Q: What chemical problem does this site on the cytidine deaminase from Natronorubrum pose?

A: It is crowded with glutamates and aspartates, mostly on helices, beside a strand bearing hydrophobic side chains. A binder, here a nanobody, has to cover the nonpolar surface while compensating any carboxylate it takes out of water. Every structure and every shift in binding described here is a computed prediction, unconfirmed by experiment.

Q: Both chains are numbered sequentially, with no antibody scheme, and all mutations are in the binder.

Target: MNETELLEAARDVQSDAHVPYSEYRVGAALETADGEVFVGCNLENANYSNSLHAEEVAVAEAVKNGHRDFARLAVSSGRRDGVTPCGMCRQTLAEFCDDDLLVICDEGEDEDPMEYTLGGLLPNTITEEMLE

Starting nanobody: QVQLAESGGGLVQAGGSLRLSCAASGRGYKIRIIGWFRQAPGKERDFVAGISSATGYTYYADSVKGRFTITRDNYKNTLYLQMDSLKPEDTAVYYCKGLARDLDRNLVYPVWGQGTLVTVSS

Predicted starting complex, target first:
């Protein structure tokens, strides 16, 4: 699966998100080291401010299916703004993924995605990870 | 099991038009048809046109911009490629490509159709 297809998987799974309060849909596609792709979407909670994040759901699917080694993560949001994993999602990702995990963030249809490594993840202005 | 089925290929004279269709089916899967590719004899399979499943934004190879139009029918889960102003260099087997999600495991993988031949005579 190429980078564009991985990003499309993240875009597509957003439609399954449970977001009745914010309508802010996020999708994630996580590629294992052996090339399998697992997806997840965010789940909001009315009575509790802690939502389940798309990235964490994708990791849970992959881990539940016996995978512990990951190569790439694509993240997409329905707002078309740039999107990166939040600080809590980064901590969850760091539990299971190496610092060289490639993180591909959707910038919208009109723009190339932003690329980061998990270890180097910073605000959307960092480009040093693009050339690994 | 997942299936993509192309139709609408055939023989056409240069300057003519064809419309290709790709239909997806597969119980237990969510299938998104994402684009069209083509393979001329002795060549690699090349991208022709694509469409985002989330937004409907369309993408075209430079060689077909302004001549080909991709559209999607969500009710039929069918992707179309309208090909106008056809040229002999458009002669190829045309393939649709999709992403299939196994609904039990949320595992996603690429799938291809069997292909439909388009021949453009001069």
């Amino acid at each position: 699966m190429n980078e564009t297809e991985l990003l499309e998987a993240a875009r597509d799974v957003q439609s399954d998100a449970h977001v009745p309060y914010s309508e802010y849909r996020v999708g994630a596609a996580l590629e294992t080291a052996d090339g399998e792709v697992f997806v997840g979407c965010n789940l909001e909670n009315a009575n509790y401010s802690n939502s389940l994040h798309a990235e964490e759901v994708a990791v849970a699917e992959a881990v539940k299916n016996g995978h512990r080694d990951f190569a790439r993560l694509a993240v997409s949001s329905g707002r078309r703004d740039g999107v990166t994993p939040c600080g809590m999602c980064r901590q969850t990702l760091a539990e299971f993924c190496d610092d060289d995990l490639l993180v591909i963030c959707d910038e919208g249809e009109d723009e190339d995605p932003m690329e980061y490594t998990l270890g180097g993840l910073l605000p959307n202005t960092i480009t040093e990870e693009m050339l690994e | 099991q997942v299936q993509l089925a192309e139709s609408g290929g055939g023989l056409v004279q240069a300057g003519g038009s064809l419309r290709l269709s790709c239909a997806a089916s597969g119980r237990g899967y969510k299938i998104r048809i994402i684009g069209w590719f083509r393979q001329a004899p002795g060549k690699e399979r090349d991208f022709v046109a694509g469409i985002s499943s989330a937004t409907g934004y369309t993408y075209y190879a430079d060689s077909v911009k302004g001549r080909f139009t991709i559209t999607r029918d969500n009710y039929k889960n069918t992707l179309y490629l309208q090909m106008d102003s056809l040229k002999p260099e458009d002669t190829a087997v045309y393939y649709c490509k999709g992403l299939a999600r196994d609904l039990d495991r949320n595992l996603v993988y690429p799938v291809w159709g069997q292909g439909t031949l388009v021949t453009v005579s001069s």

What does I34Q + Y109F do?

A: It ranks lower than the start, which remains the incumbent. I34 in CDR1 packs against target E5, and Y109 in CDR3 grazes target M1. The variant has no reliable pose, so neither mutation can be singled out.

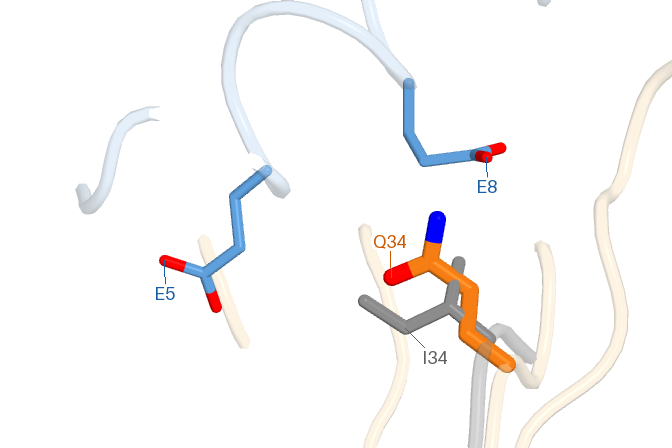
I34Q near target E5 and E8, with the old side chain gray, the new one orange and target residues blue. Only one of the repeated predictions is pictured each time, with dashes for its possible hydrogen bonds; only those that persist from model to model count as bonds in the text.

Q: And L107V + Y109F?

A: Predicted binding is stronger, and this becomes the incumbent. In CDR3, L107 lies against target E36 and F38, while V107 keeps the F38 contact and F109 still only brushes M1. Binder R105 gains a salt bridge to E36, though N106 leaves target V39. Compact, beta-branched valine may suit packing beside a strand, but the credit stays with the pair.

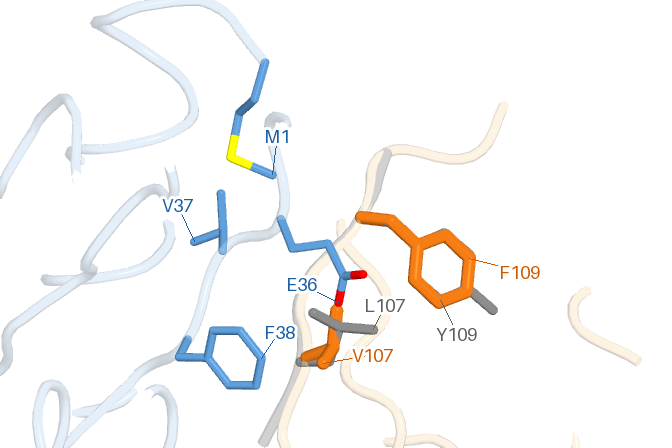
L107V + Y109F with target M1, E36, V37 and F38.

Q: What about V107Y?

A: It is computed to be unfavorable and is dropped. Valine rests on target F38, whereas tyrosine yields no dependable pose. The ring may be too bulky for this spot.

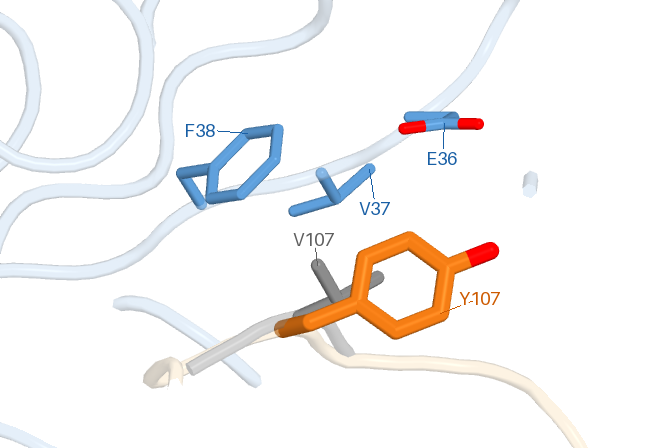
V107Y beside target E36, V37 and F38.

Q: How does S52R + R105S fare?

A: It ranks far lower, so the incumbent stands. S52 in CDR2 only skims target E8 and R11, and R105 pairs with target E36. No convincing pose remains. Losing that salt bridge could matter, as could placing a long cation near R11.

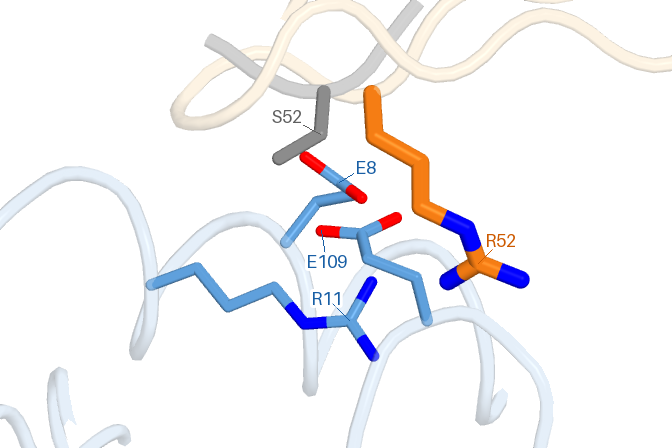
S52R near target E8, R11 and E109.

Q: What happens with Y59M?

A: The ranking is essentially unchanged, and Y59 stays. This CDR2 tyrosine hydrogen-bonds to target R11, while methionine finds no lasting partner, and binder L99 slips off target A9. Both contacts appear dispensable.

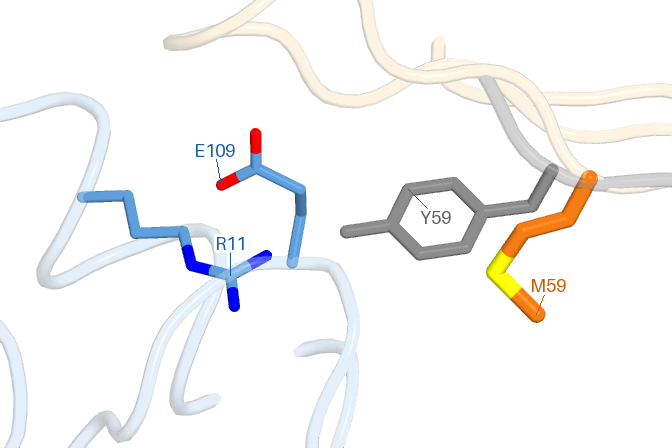
Y59M with target R11 and E109.

Q: And R101Y?

A: Predicted binding is much stronger, making this the incumbent. R101 in CDR3 forms a salt bridge with target D16 and packs on V39. Tyrosine keeps V39, and both packs against and hydrogen-bonds to target D12. Binder R32 takes up D16 and bonds to S15, binder A54 moves from R11 to Q14, and binder S53 loses its bonds to E8. The ring probably covers nonpolar surface while its hydroxyl satisfies a carboxylate, leaving R32 to supply the charge.

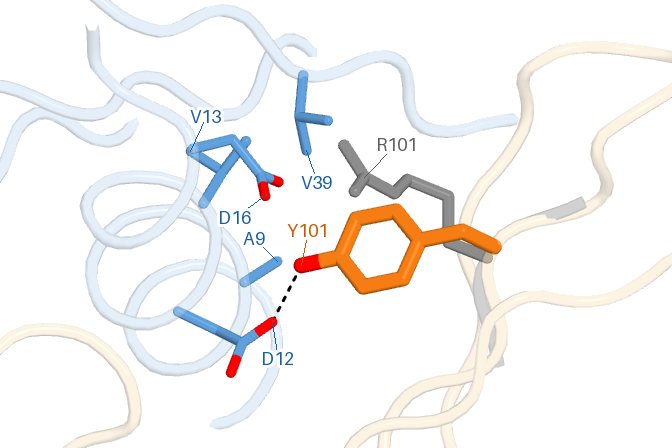
R101Y among target A9, D12, V13, D16 and V39.

Q: What does Y101I do?

A: It is computed to be strongly unfavorable and is discarded. Tyrosine's contacts with target D12 and V39 give way to no trustworthy pose. Isoleucine is shorter and its side chain cannot donate a hydrogen bond, which suggests that hydrophobicity alone is insufficient here.

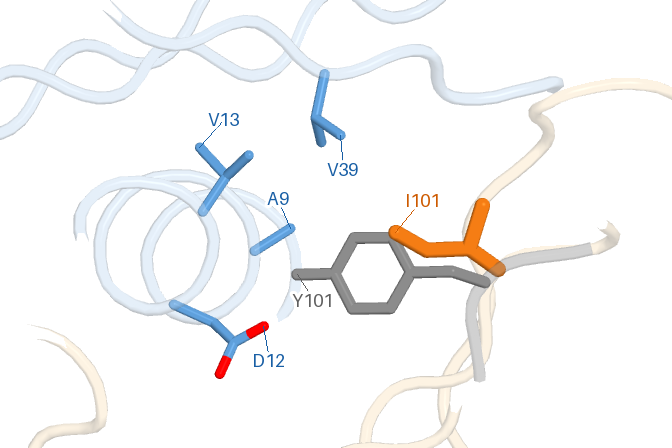
Y101I near target A9, D12, V13 and V39.

Q: What about F109V?

A: Predicted binding is about level, and F109 is retained. Either side chain just grazes target M1, and binder K97 adds packing on target E8 to no evident benefit. Position 109 seems peripheral.

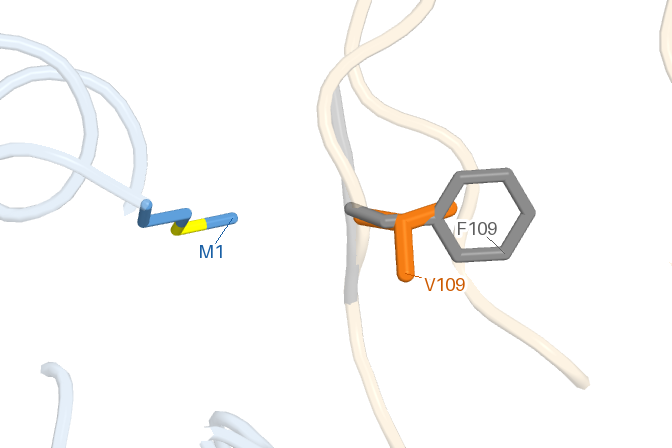
F109V beside target M1.

Q: How does V107P fare?

A: It ranks far below the incumbent, which is kept. Valine now packs on both target E36 and F38, and proline gives no credible pose. Its ring restricts the backbone, perhaps distorting the stretch where binder V108 pairs with the target strand at V37.

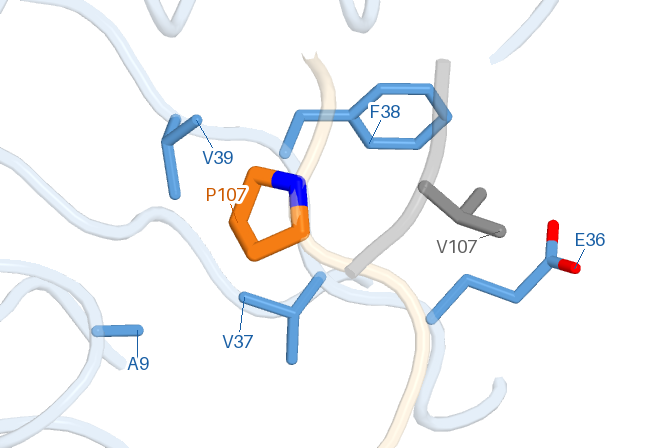
V107P laid onto the earlier design's pose, with target A9, E36, V37, F38 and V39.

Q: And Y101R + P110D?

A: Predicted binding is much weaker, so neither is kept. Y101 engages target D12 and V39, and P110 in CDR3 rests on target M1 and E5. The variant has no reliable pose. Arginine undoes an earlier gain but did support a pose before, so an aspartate repelled by E5 may add to the damage.

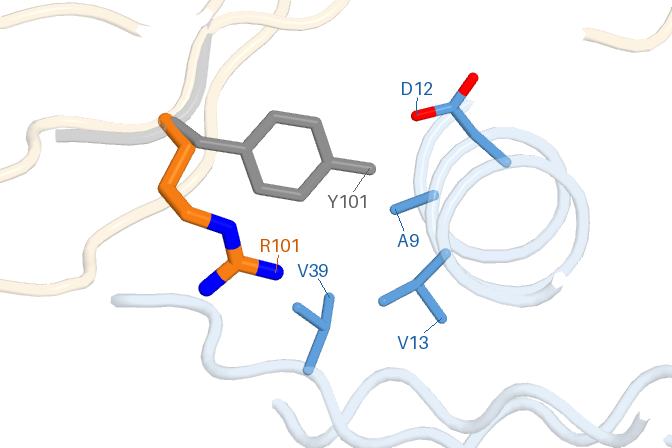
Y101R laid onto the earlier design's pose, with target A9, D12, V13 and V39.

Q: What happens with R32K + A54T?

A: The pair is computed to be highly unfavorable and is set aside. R32 in CDR1 bridges target D12 and D16 and bonds to S15, while A54 in CDR2 nestles against target Q14 and S15. No clear pose survives. Lysine keeps the charge but lacks arginine's broad fan of donors, and threonine may crowd its neighbors. Either could be responsible.

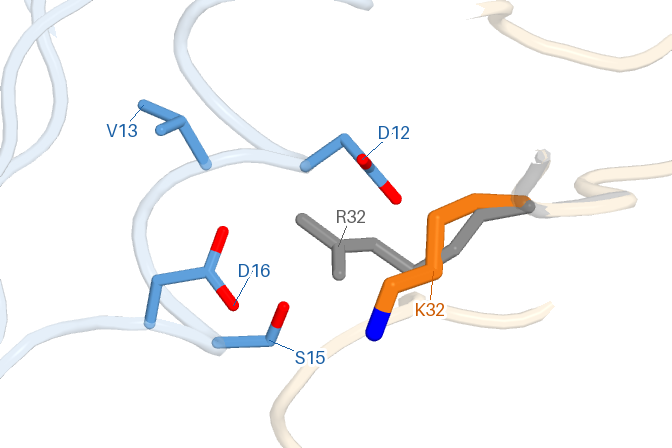
R32K laid onto the earlier design's pose, with target D12, V13, S15 and D16.

Q: What about V107L?

A: It ranks far lower, and valine stays. Valine's packing on target E36 and F38 is replaced by no dependable pose. Leucine does fit in the starting design, so simple bulk cannot explain a drop this large.

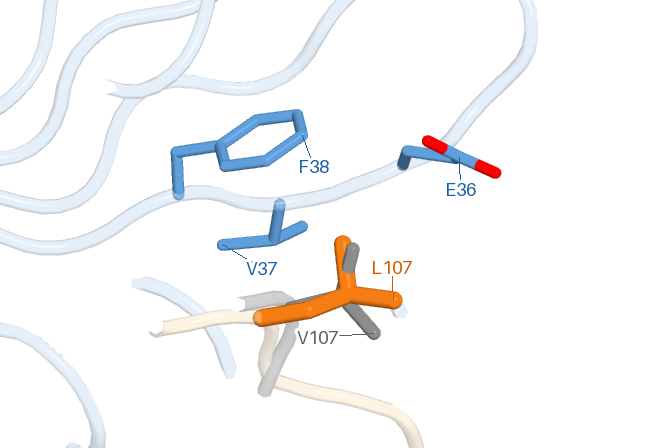
V107L next to target E36, V37 and F38.

Q: And I34H + V107L?

A: Predicted binding is weaker than the incumbent's, and the pair is dropped. H34 packs on target E8 as isoleucine does, and L107 keeps E36 and F38. Target S15 trades its bond to binder R32 for bonds to the backbone of binder S53 and A54. These contacts do not explain the decline. The drop is milder than with V107L alone, so leucine's penalty appears to depend on context.

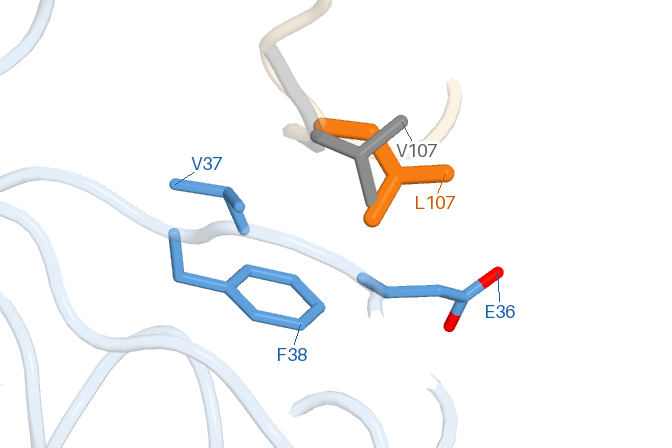
V107L, from the paired variant, with target E36, V37 and F38.

Q: What does Y57K + K97N do?

A: It is computed to be unfavorable, leaving the incumbent in place. Neither residue at CDR2 position 57 has a steady partner. K97 in CDR3 forms salt bridges with target E5 and E8, which short, neutral asparagine loses, and binder Y101 stops packing on D12. The lost bridges are the likelier cause, though K97N is not isolated.

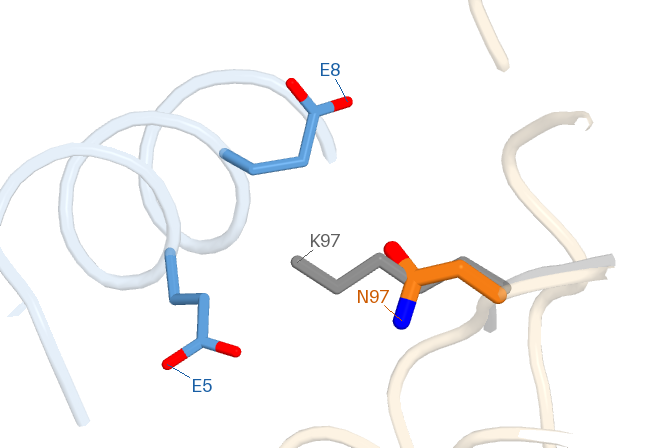
K97N near target E5 and E8.

Q: How does Y101I + R105N fare?

A: It ranks much lower and is not carried forward. It removes the tyrosine on target D12 and V39 and the arginine on target E36, and no convincing pose results. Y101I does this by itself, so little is learned about R105N.

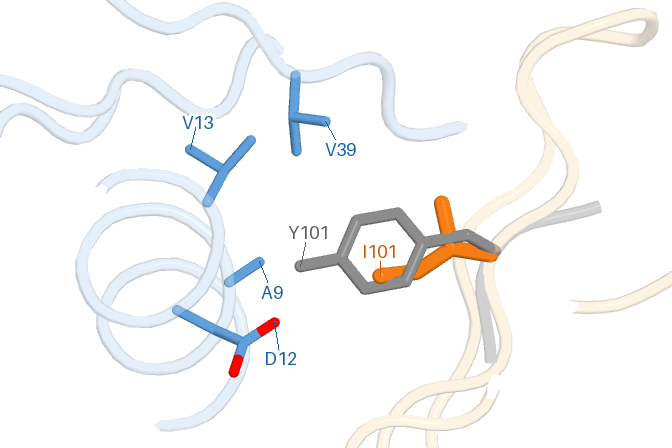
Y101I laid onto the earlier design's pose, with target A9, D12, V13 and V39.

Q: What about A54P?

A: Predicted binding weakens, so alanine remains. A54 sits against target Q14 and S15, whereas proline only brushes R11 and Q14. Binder K30 and S53 gain contacts with target D12, and S53 with E8, but R32 loses S15 and D16, and K97 loses its bridge to E8. A stiffer CDR2 may shift the binder away from those charge pairs.

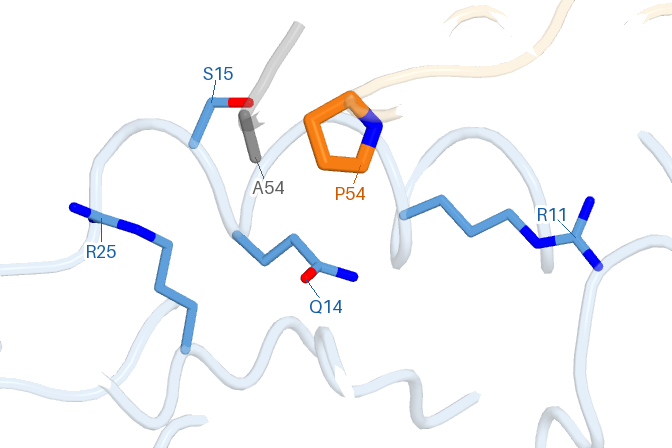
A54P with target R11, Q14, S15 and R25.

Q: And L99I?

A: It ranks higher and becomes the incumbent. In CDR3, leucine packs on target A9 and D12, and isoleucine on E8 and D12. Target S15 bonds to the backbone of binder S53 instead of to R32, and binder V108 loses packing on target V37. Branching nearer the backbone may fit this helix face better, though the contacts do not settle it.

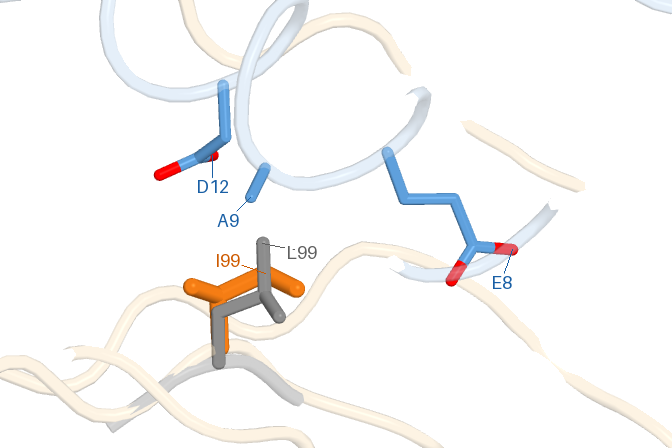
L99I against target E8, A9 and D12.

Q: Which design is best overall?

A: The one carrying L99I + R101Y + L107V + Y109F. It ranks far above the start, and its interface is modelled with confidence.

Final nanobody: QVQLAESGGGLVQAGGSLRLSCAASGRGYKIRIIGWFRQAPGKERDFVAGISSATGYTYYADSVKGRFTITRDNYKNTLYLQMDSLKPEDTAVYYCKGIAYDLDRNVVFPVWGQGTLVTVSS

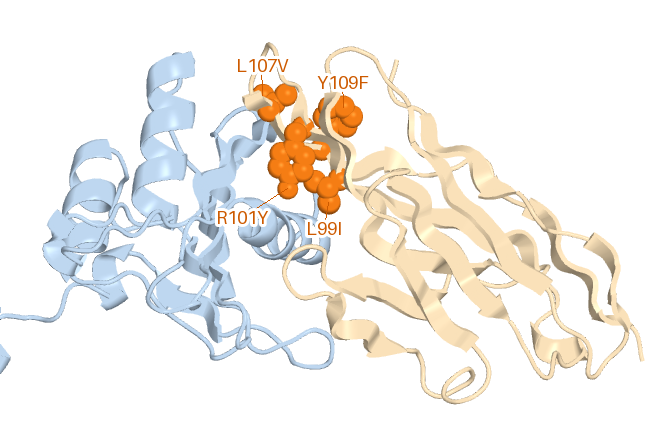
The final complex, with the target pale blue, the binder pale orange and side chains that differ from the start as orange spheres.

Q: What does this target want from a binder?

A: The predictions favor cations placed directly at its carboxylates: binder K97 at target E5 and E8, R32 at D12 and D16, K30 at D16, and R105 at E36. That support comes from contacts and paired mutations, so their individual worth is uncertain. The clearest preference is for tyrosine at binder position 101, bonding to target D12 while covering V39.

They also favor isoleucine at binder 99 against the helix, alanine at 54 against target Q14 and S15, and valine at 107 against target E36 and F38, next to the backbone pairing of binder V108 with target V37. Binder positions 59 and 109 tolerate the changes tried. The predictions weigh against proline at 54 or 107, larger residues at 107, isoleucine or a return to arginine at 101, and, more tentatively, removing paired cations or putting an acid near target E5.